# Editing a nanobody against ribosomal protein uL23

Target, large ribosomal subunit protein uL23 from Alphaproteobacteria: MDATVDSYDSVLSPVITEKATMASQYNQVTFKVSINSSKPEIKKAVERIFGVQVIGINTIRVKGKLKKFKGKIGKTPAFKKAIVTLKEGDTIDITQNIQ

Starting nanobody: QVQLVESGGGPVEAGGSLRLSCAASGRTSGILVTAWFRQAPGKEREFLSVLLRSGKLLSIADSVKGRFTMSRDPAKITVYLQMNGLKPEDTAVYYCAASSTFYFGLEELIRNFSDWGQGTQVTVSS

Co-folded model of the target and the binder:
């Protein structure tokens, strides 16, 4: 395996888009996660990070893209979008603050 | 993106206490973790402690465990580092860091903080 292998530990970050905002009406929040993340792992992380209860997770796989990094040609890692459904009454405030 | 400003540093006698603050501004709603690091002259930067957005402690370095406590303002925009029992070897520039990406492995998380403050000097005299 060459230097193009992007071996990350499982990662999680919020996705703030118009589509993700519309999903909040269904008590759902969207995260970008690594392709190798499991649903139980994502659930546990979200519950710990935000102090909420997760009742459902759906995932969508997204393919990686080519790019240069530090003078090397590599491929961005594939990742998942995780659509996380929260227990009624729990919320995650992901609204953007204007700088 | 996110601006971090540390405060509360300064001179202190050995055995004394200080509380450092890290104020965050800008696009703070995406912050998942906040951490404290320090760097003594001529040394590499040292991880101290990391707190999850919920306020739960994820990790604290053995070198400061029992003496340093990381906490968060209930309003969720300021984090603190309470430093007790200070020793001359605690003399360093202390940095606050934040990330909108959570890594499940601690070493990967520590190496990948994206937003950093300018630091605040702590000087512990004997």
């Amino acid at each position: 395996m060459d230097a193009t292998v992007d071996s990350y530990d499982s990662v999680l970050s919020p996705v703030i888009t118009e589509k993700a905002t519309m999903a909040s009406q269904y008590n759902q929040v969207t995260f970008k996660v690594s392709i190798n993340s499991s649903k139980p792992e994502i659930k546990k992380a979200v519950e710990r990070i935000f102090g909420v209860q997760v009742i459902g997770i759906n995932t969508i796989r997204v393919k990686g893209k080519l790019k240069k990094f530090k003078g090397k040609i590599g491929k961005t890692p594939a990742f998942k979008k995780a659509i996380v459904t929260l227990k009624e009454g729990d919320t995650i405030d992901i609204t953007q603050n204007i700088q | 993106q996110v601006q971090l400003v540390e405060s509360g540093g300064g001179p202190v006698e050995a055995g004394g206490s200080l509380r450092l603050s890290c104020a965050a501004s800008g696009r703070t709603s995406g912050i998942l973790v906040t951490a404290w690091f320090r760097q003594a002259p001529g040394k590499e930067r040292e991880f101290l402690s990391v707190l999850l957005r919920s306020g739960k402690l994820l990790s604290i370095a053995d070198s400061v465990k029992g003496r340093f406590t990381m906490s968060r303002d209930p309003a969720k925009i300021t984090v603190y580092l309470q430093m007790n029992g200070l020793k001359p070897e605690d003399t360093a520039v202390y940095y606050c860091a934040a990330s909108s990406t959570f890594y499940f492995g601690l070493e990967e998380l520590i190496r990948n903080f994206s937003d950093w403050g300018q630091g605040t000097q702590v000087t512990v005299s004997s």

The nanobody's three binding loops share the site. CDR1 reaches target Pro14 and Ile94, CDR2 covers the helical residues Arg48 to Phe50, and CDR3 runs along Asp9 to Leu12. Numbering is sequential along each chain, rather than by an antibody scheme.

All structures and binding outcomes here come from computation, not experiment. Edits are always in the nanobody, and each mutant is compared with the template, the best design so far.

## Gly30Leu

Q: What does Gly30Leu do in CDR1?

A: The mutant is predicted to bind more tightly and becomes the template. Glycine only grazes target Pro14, whereas leucine packs against both Pro14 and Ile16. Covering this nonpolar patch probably explains the gain.

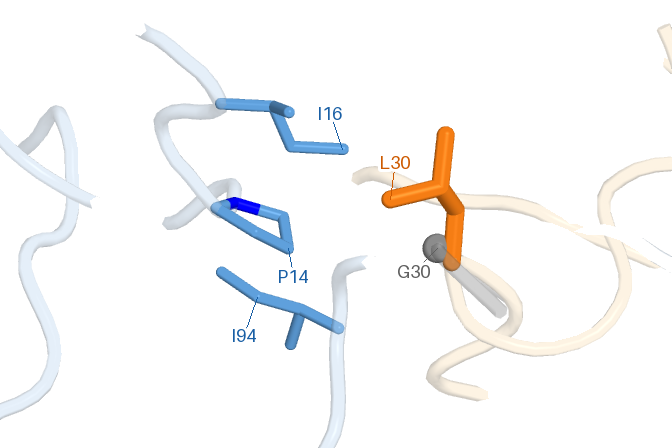
Gly30Leu beside target Pro14, Ile16 and Ile94, with the old side chain gray, the new one orange and target residues blue. Only one of the repeated predictions is pictured each time, with dashes for its possible hydrogen bonds; the text follows the consensus of the predictions, so the two can differ.

## Ser29Thr + Leu30Tyr + Leu32Arg + Phe102Val

Q: How do these CDR1 and CDR3 edits fare together?

A: Predicted binding is much weaker, and the template stays. No reliable pose emerges. Arginine may be unsuited to Leu32's nonpolar seat on target Pro14, Ile49 and Phe50, and valine may fall short of Phe102's partner, target Ile49. No edit is isolated.

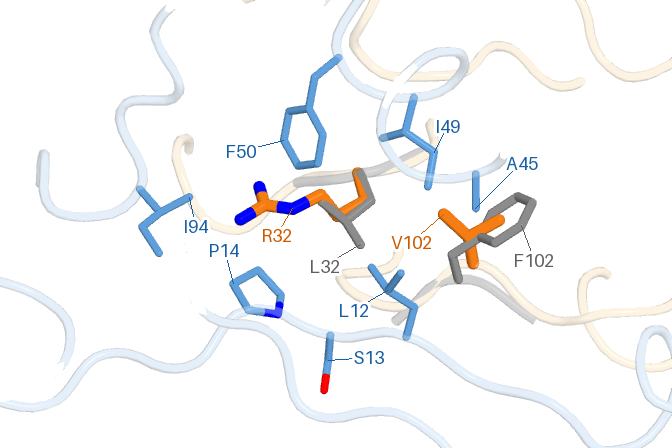
Leu32Arg and Phe102Val laid onto the template's pose near target Pro14, Ile49 and Phe50.

## Leu52Gly + Phe104Tyr + Gly105His + Glu108Asp

Q: What follows from editing CDR2 and CDR3 this way?

A: The mutant is predicted to bind more weakly and is dropped. Tyr104 adds a hydrogen bond to target Ser37 but loses the backbone bond to Ser10. Gly52 gives up leucine's packing on target Arg48 and Ile49, and CDR1 loses contacts too. These losses apparently outweigh the new bonds.

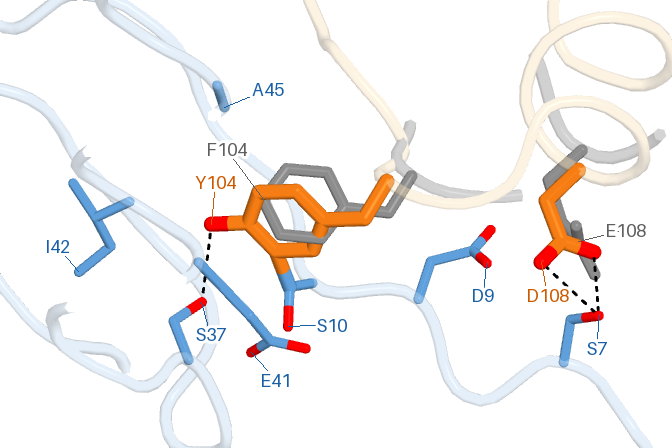
Phe104Tyr and Glu108Asp with target Asp9, Ser10, Ser37 and Glu41.

## Lys56Glu + Ser99Asn

Q: What happens with a charge reversal in CDR2 and asparagine in CDR3?

A: The pair is predicted to bind more tightly, and both edits join the template. Lys56 places a positive charge near target Arg48, while glutamate forms a salt bridge with it. That is the likelier cause, since neither residue at 99 holds a steady target contact, but the edits are not tested separately.

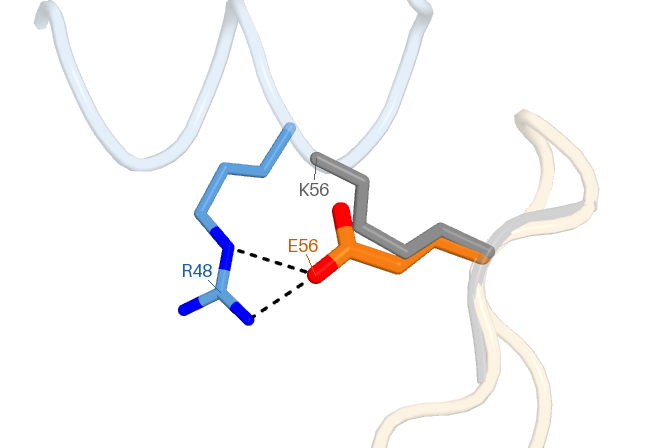
Lys56Glu beside target Arg48.

## Thr101Ile + Gly105Asp

Q: How does CDR3 respond to this pair?

A: Predicted binding is about the same, so the template stands. Ile101 keeps threonine's packing on target Val11 but not on Ser13. Asp105 loses glycine's backbone hydrogen bond to target Tyr8, which suggests that bond is dispensable.

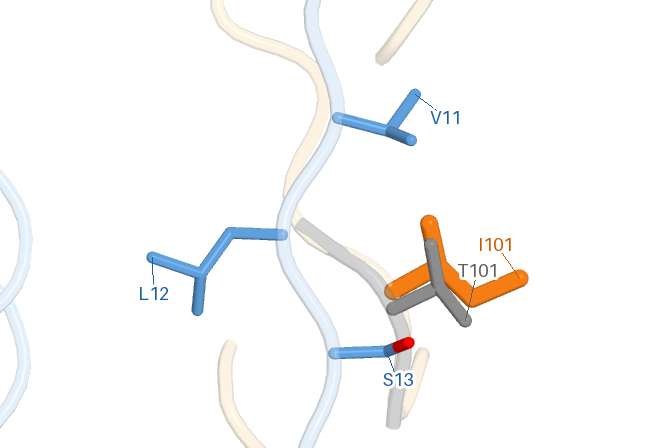
Thr101Ile beside target Val11, Leu12 and Ser13.

## Leu30Gly + Asn99Ser + Phe102Tyr + Gly105Asn

Q: What comes of two reversions and two new CDR3 residues?

A: This mutant is predicted to bind far more weakly and is set aside. Gly30 surrenders the packing on target Pro14 and Ile16, a likely part of the cost. Asn105 loses the backbone bond to target Tyr8. Tyr102 keeps phenylalanine's contacts, so they reveal nothing about the hydroxyl's effect.

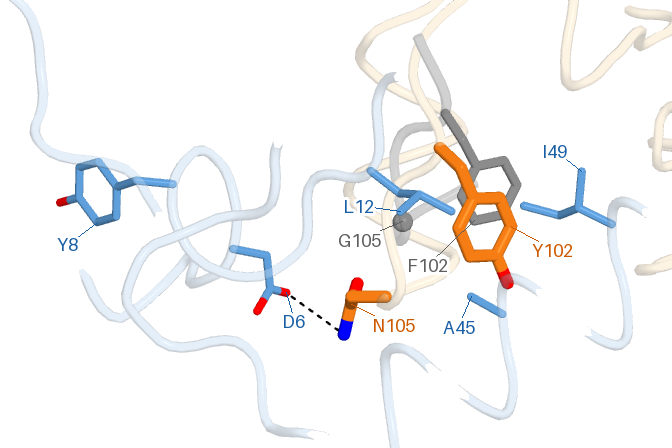
Phe102Tyr and Gly105Asn with target Tyr8, Leu12, Ala45 and Ile49.

## Tyr103His

Q: What does Tyr103His do by itself?

A: It is predicted to weaken binding greatly and is not kept. Tyr103 packs on target Val11, whereas the mutant has no dependable pose. In this version of CDR3, the smaller, more polar ring may cover the valine poorly.

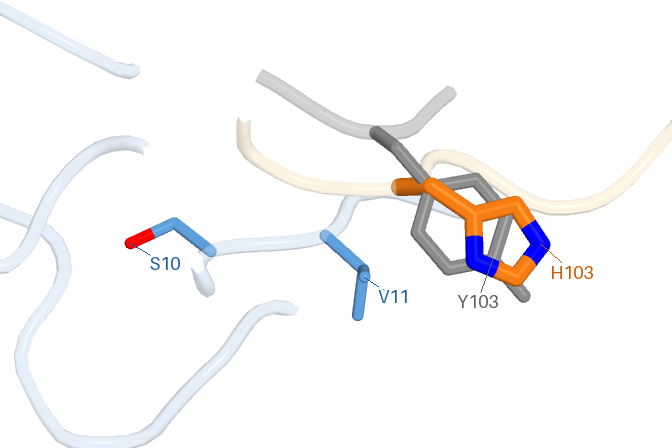
Tyr103His laid onto the template's pose beside target Ser10 and Val11.

## Thr101Ile + Tyr103His

Q: What if isoleucine at 101 accompanies histidine at 103?

A: Much weaker binding is predicted, and the template remains. Both original residues rest on target Val11, but the mutant cannot be placed with confidence. A more hydrophobic neighbour evidently does not offset the histidine.

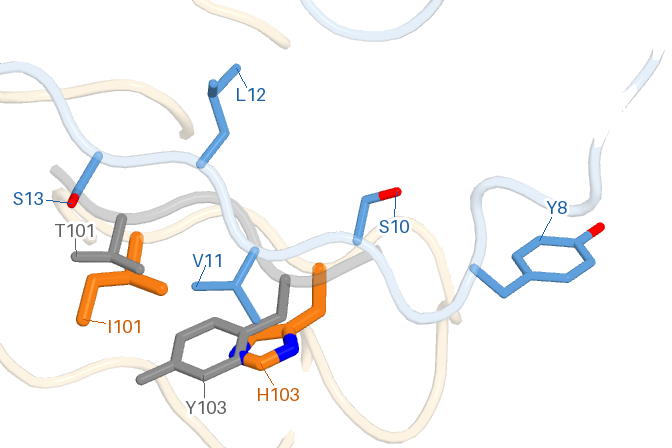
Thr101Ile and Tyr103His near target Ser10, Val11 and Ser13.

## Leu58Glu + Tyr103His

Q: How does the histidine fare alongside a CDR2 glutamate?

A: The mutant is predicted to bind much more weakly and is discarded. Leu58 only brushes target Arg48, and without a trustworthy pose, glutamate's contacts are unknown. Tyr103His alone could account for the drop.

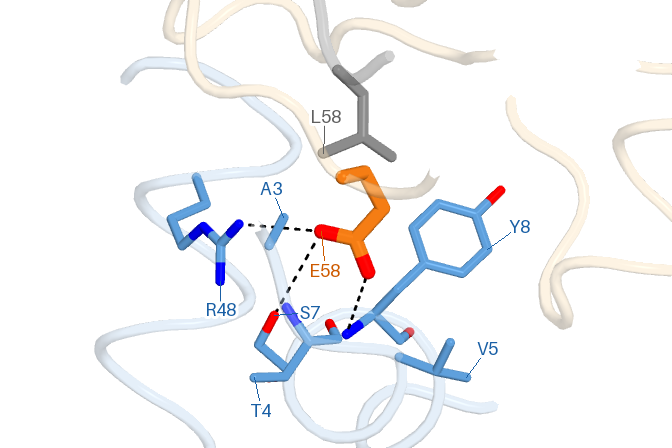
Leu58Glu with target Arg48, Ser7 and Tyr8.

## Leu58Glu + Gly105Asp

Q: What do these two acidic residues do?

A: Predicted binding hardly changes, and neither edit is adopted. Glu58 forms a salt bridge with target Arg48, while Asp105 loses the backbone bond to target Tyr8. With Glu56 already paired to that arginine, another acid may add little.

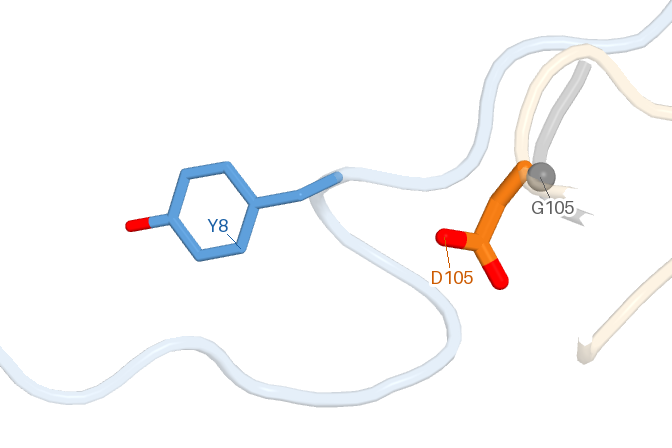
Gly105Asp beside target Tyr8.

## Thr101Ile + Tyr103His + Phe104Met + Gly105Asp

Q: What happens when these CDR3 residues change together?

A: The mutant is predicted to bind more tightly, and all four edits enter the template. His103 keeps the packing on target Val11 and adds a hydrogen bond to Asp9. The backbones of Met104 and Asp105 also bond to target Asp9. Met104 retains target Ser10 and Glu41 but leaves Val11 and Ala45, and Phe102 now reaches that alanine.

Flexible methionine may let the loop settle around target Asp9, accommodating the histidine. It is never tried alone, however, so the credit belongs to the combination.

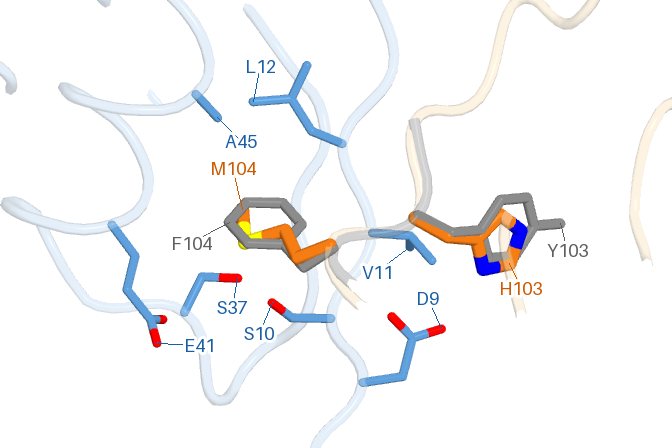
Phe104Met and Tyr103His with target Asp9, Ser10, Val11 and Glu41.

## Leu32Phe + Leu52Ile

Q: What is the effect of replacing these two leucines?

A: Weaker binding is predicted, so both leucines stay. Phe32 keeps leucine's partners and adds target Leu12, Ser13, Phe31 and Ile94. Ile52 holds target Arg48 but loses Ile49. Either the ring crowds its site or the lost packing matters, and both are possible.

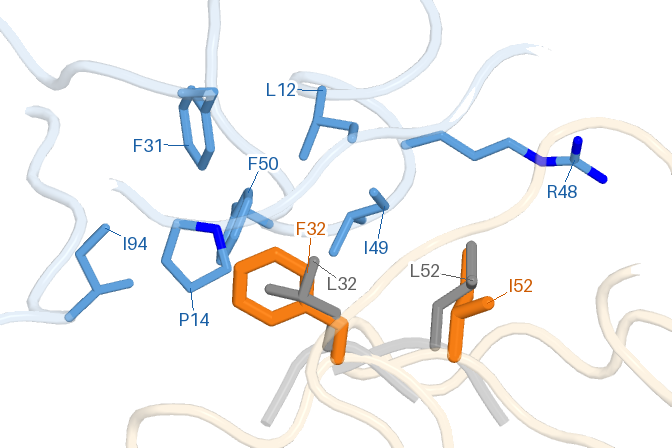
Leu32Phe and Leu52Ile with target Pro14, Phe31, Arg48, Ile49 and Phe50.

## Gly26Asn + Leu30Phe + Arg53Ile + Met104Ile

Q: How does this set across all three loops fare?

A: It is predicted to bind far more weakly and is not carried forward. Phe30 trades target Ile16 for Phe50, Ile94 and Gln96, while Ser29 loses its hold on target Ile94. Ile53 cannot make arginine's hydrogen bond to the target Asp93 backbone. Ile104 loses the backbone bonds to target Asp9 and Ser10. The damage is probably shared.

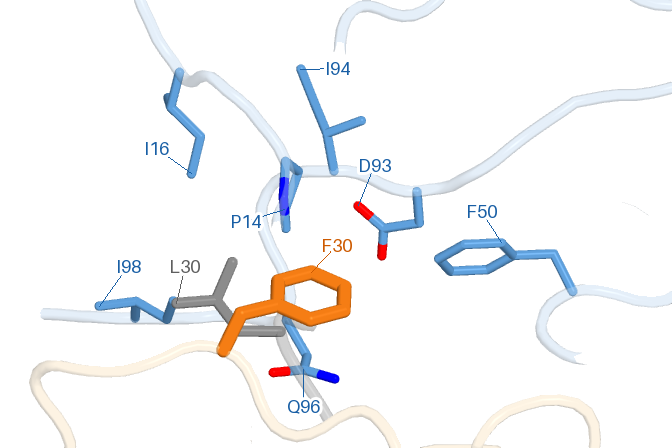
Leu30Phe among target Pro14, Ile16, Phe50, Ile94 and Gln96.

## Ser29Val + Ser54Thr + Ile101Leu + Asp105Glu

Q: What do these modest changes in shape and size do?

A: The mutant is predicted to bind more weakly, leaving the template in place. Thr54, Leu101 and Glu105 preserve their predecessors' contacts. Val29 lacks the hydroxyl with which serine bonds to the backbone of target Ile94 and Gln96, and Arg53 loses its bond to target Asp93. These missing bonds plausibly explain the decline.

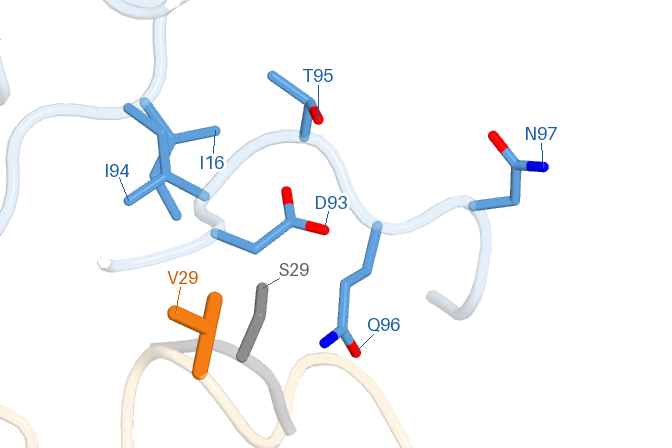
Ser29Val near target Asp93, Ile94 and Gln96.

## Leu52Phe + Arg53Leu + Ser100Asn + Phe102Leu

Q: What results from these edits in CDR2 and CDR3?

A: Predicted binding falls sharply, and the template is retained. No credible pose is found. Leu52, Arg53 and Phe102 all pack on target Ile49 in the template, so replacing them together may disrupt the centre of the interface.

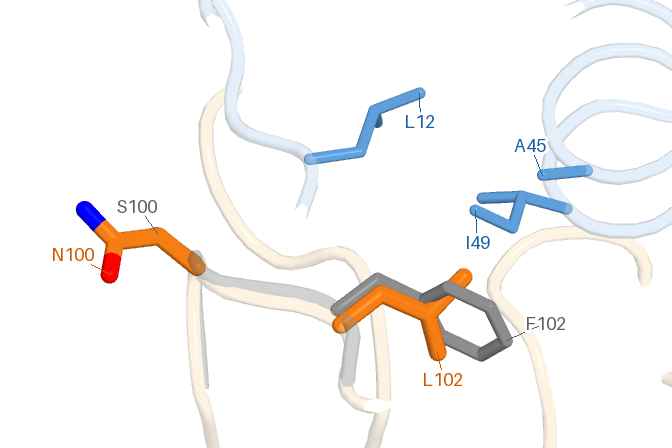
Phe102Leu and Ser100Asn laid onto the template's pose near target Leu12, Ala45 and Ile49.

## Gly26Met + Leu32Phe + Ile101Phe + Asp105Ser

Q: How does the nanobody take three larger side chains and a smaller one?

A: It is predicted to bind much more weakly, so the edits are dropped. The pose is too uncertain to read. New rings might crowd target Pro14 and Val11, where Leu32 and Ile101 sit, but the cause is unresolved.

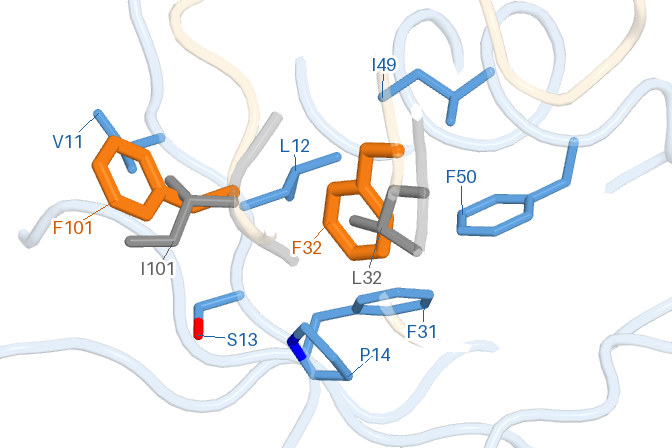
Leu32Phe and Ile101Phe near target Val11, Pro14, Ile49 and Phe50.

## Ser29Asp + Leu32Ile + Arg53Lys + Leu58Phe

Q: What do these CDR1 and CDR2 edits bring?

A: Far weaker binding is predicted, and the template holds. Asp29 loses serine's bonds to the target backbone, Ile32 and Leu30 both lose target Pro14, and Lys53 loses target Ile49 and Asp93. Phe58 packs on target Arg48, apparently too little compensation.

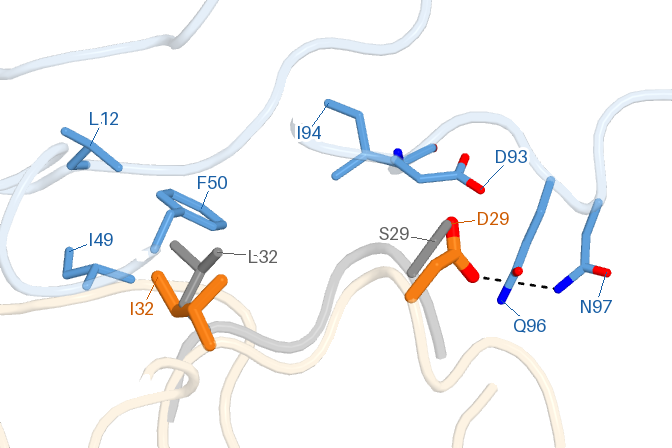
Ser29Asp and Leu32Ile with target Ile49, Phe50, Ile94 and Gln96.

## Gly26Leu + Leu32Phe

Q: What happens with these two larger CDR1 residues?

A: The mutant is predicted to bind more weakly and is not kept. Leu26, like glycine, only skims the target near Asn97. Phe32 again spreads onto target Leu12, Ser13 and Phe31. The contacts do not explain the loss, though every mutant carrying this ring fares worse.

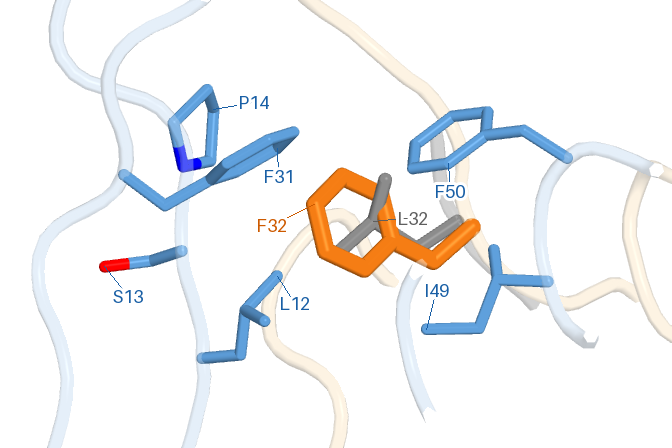
Leu32Phe among target Leu12, Ser13, Pro14, Phe31, Ile49 and Phe50.

## The final design

The best design carries Gly30Leu + Lys56Glu + Ser99Asn + Thr101Ile + Tyr103His + Phe104Met + Gly105Asp. It is predicted to bind far more tightly than the starting nanobody, with a confidently modelled interface.

Final sequence: QVQLVESGGGPVEAGGSLRLSCAASGRTSLILVTAWFRQAPGKEREFLSVLLRSGELLSIADSVKGRFTMSRDPAKITVYLQMNGLKPEDTAVYYCAANSIFHMDLEELIRNFSDWGQGTQVTVSS

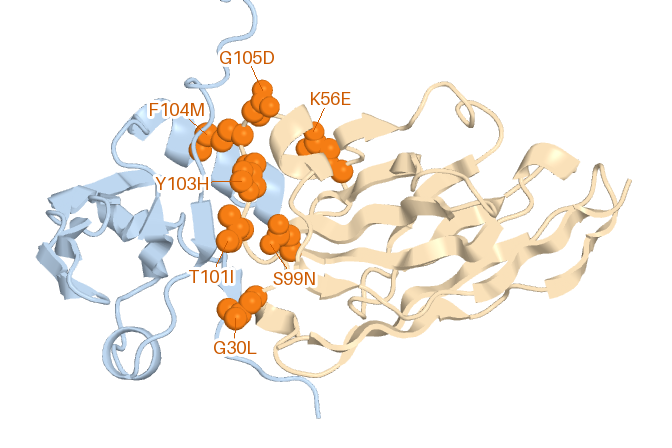
The final complex, with the target pale blue, the nanobody pale orange and side chains that differ from the start as orange spheres.

## What this target wants

The predictions favor nonpolar cover over target Pro14, Ile16, Ile49 and Phe50, supplied by nanobody Leu30, Leu32, Leu52 and Phe102. Around that core, they favor a small hydroxyl at 29 for the target Ile94 and Gln96 backbone, Arg53 reaching target Asp93, Ser54 bonding to the helix backbone, and an acid at 56 facing target Arg48.

In CDR3, they favor backbone bonds from positions 102 and 104 to target Leu12 and Ser10, with Ile101, His103, Met104 and Asp105 together engaging target Val11 and Asp9.

They disfavor glycine at 30 and histidine at 103 without its accompanying edits. Mutants that enlarge Leu32 or replace Ser29 or Arg53 are also predicted to bind more weakly, although those edits always come with others.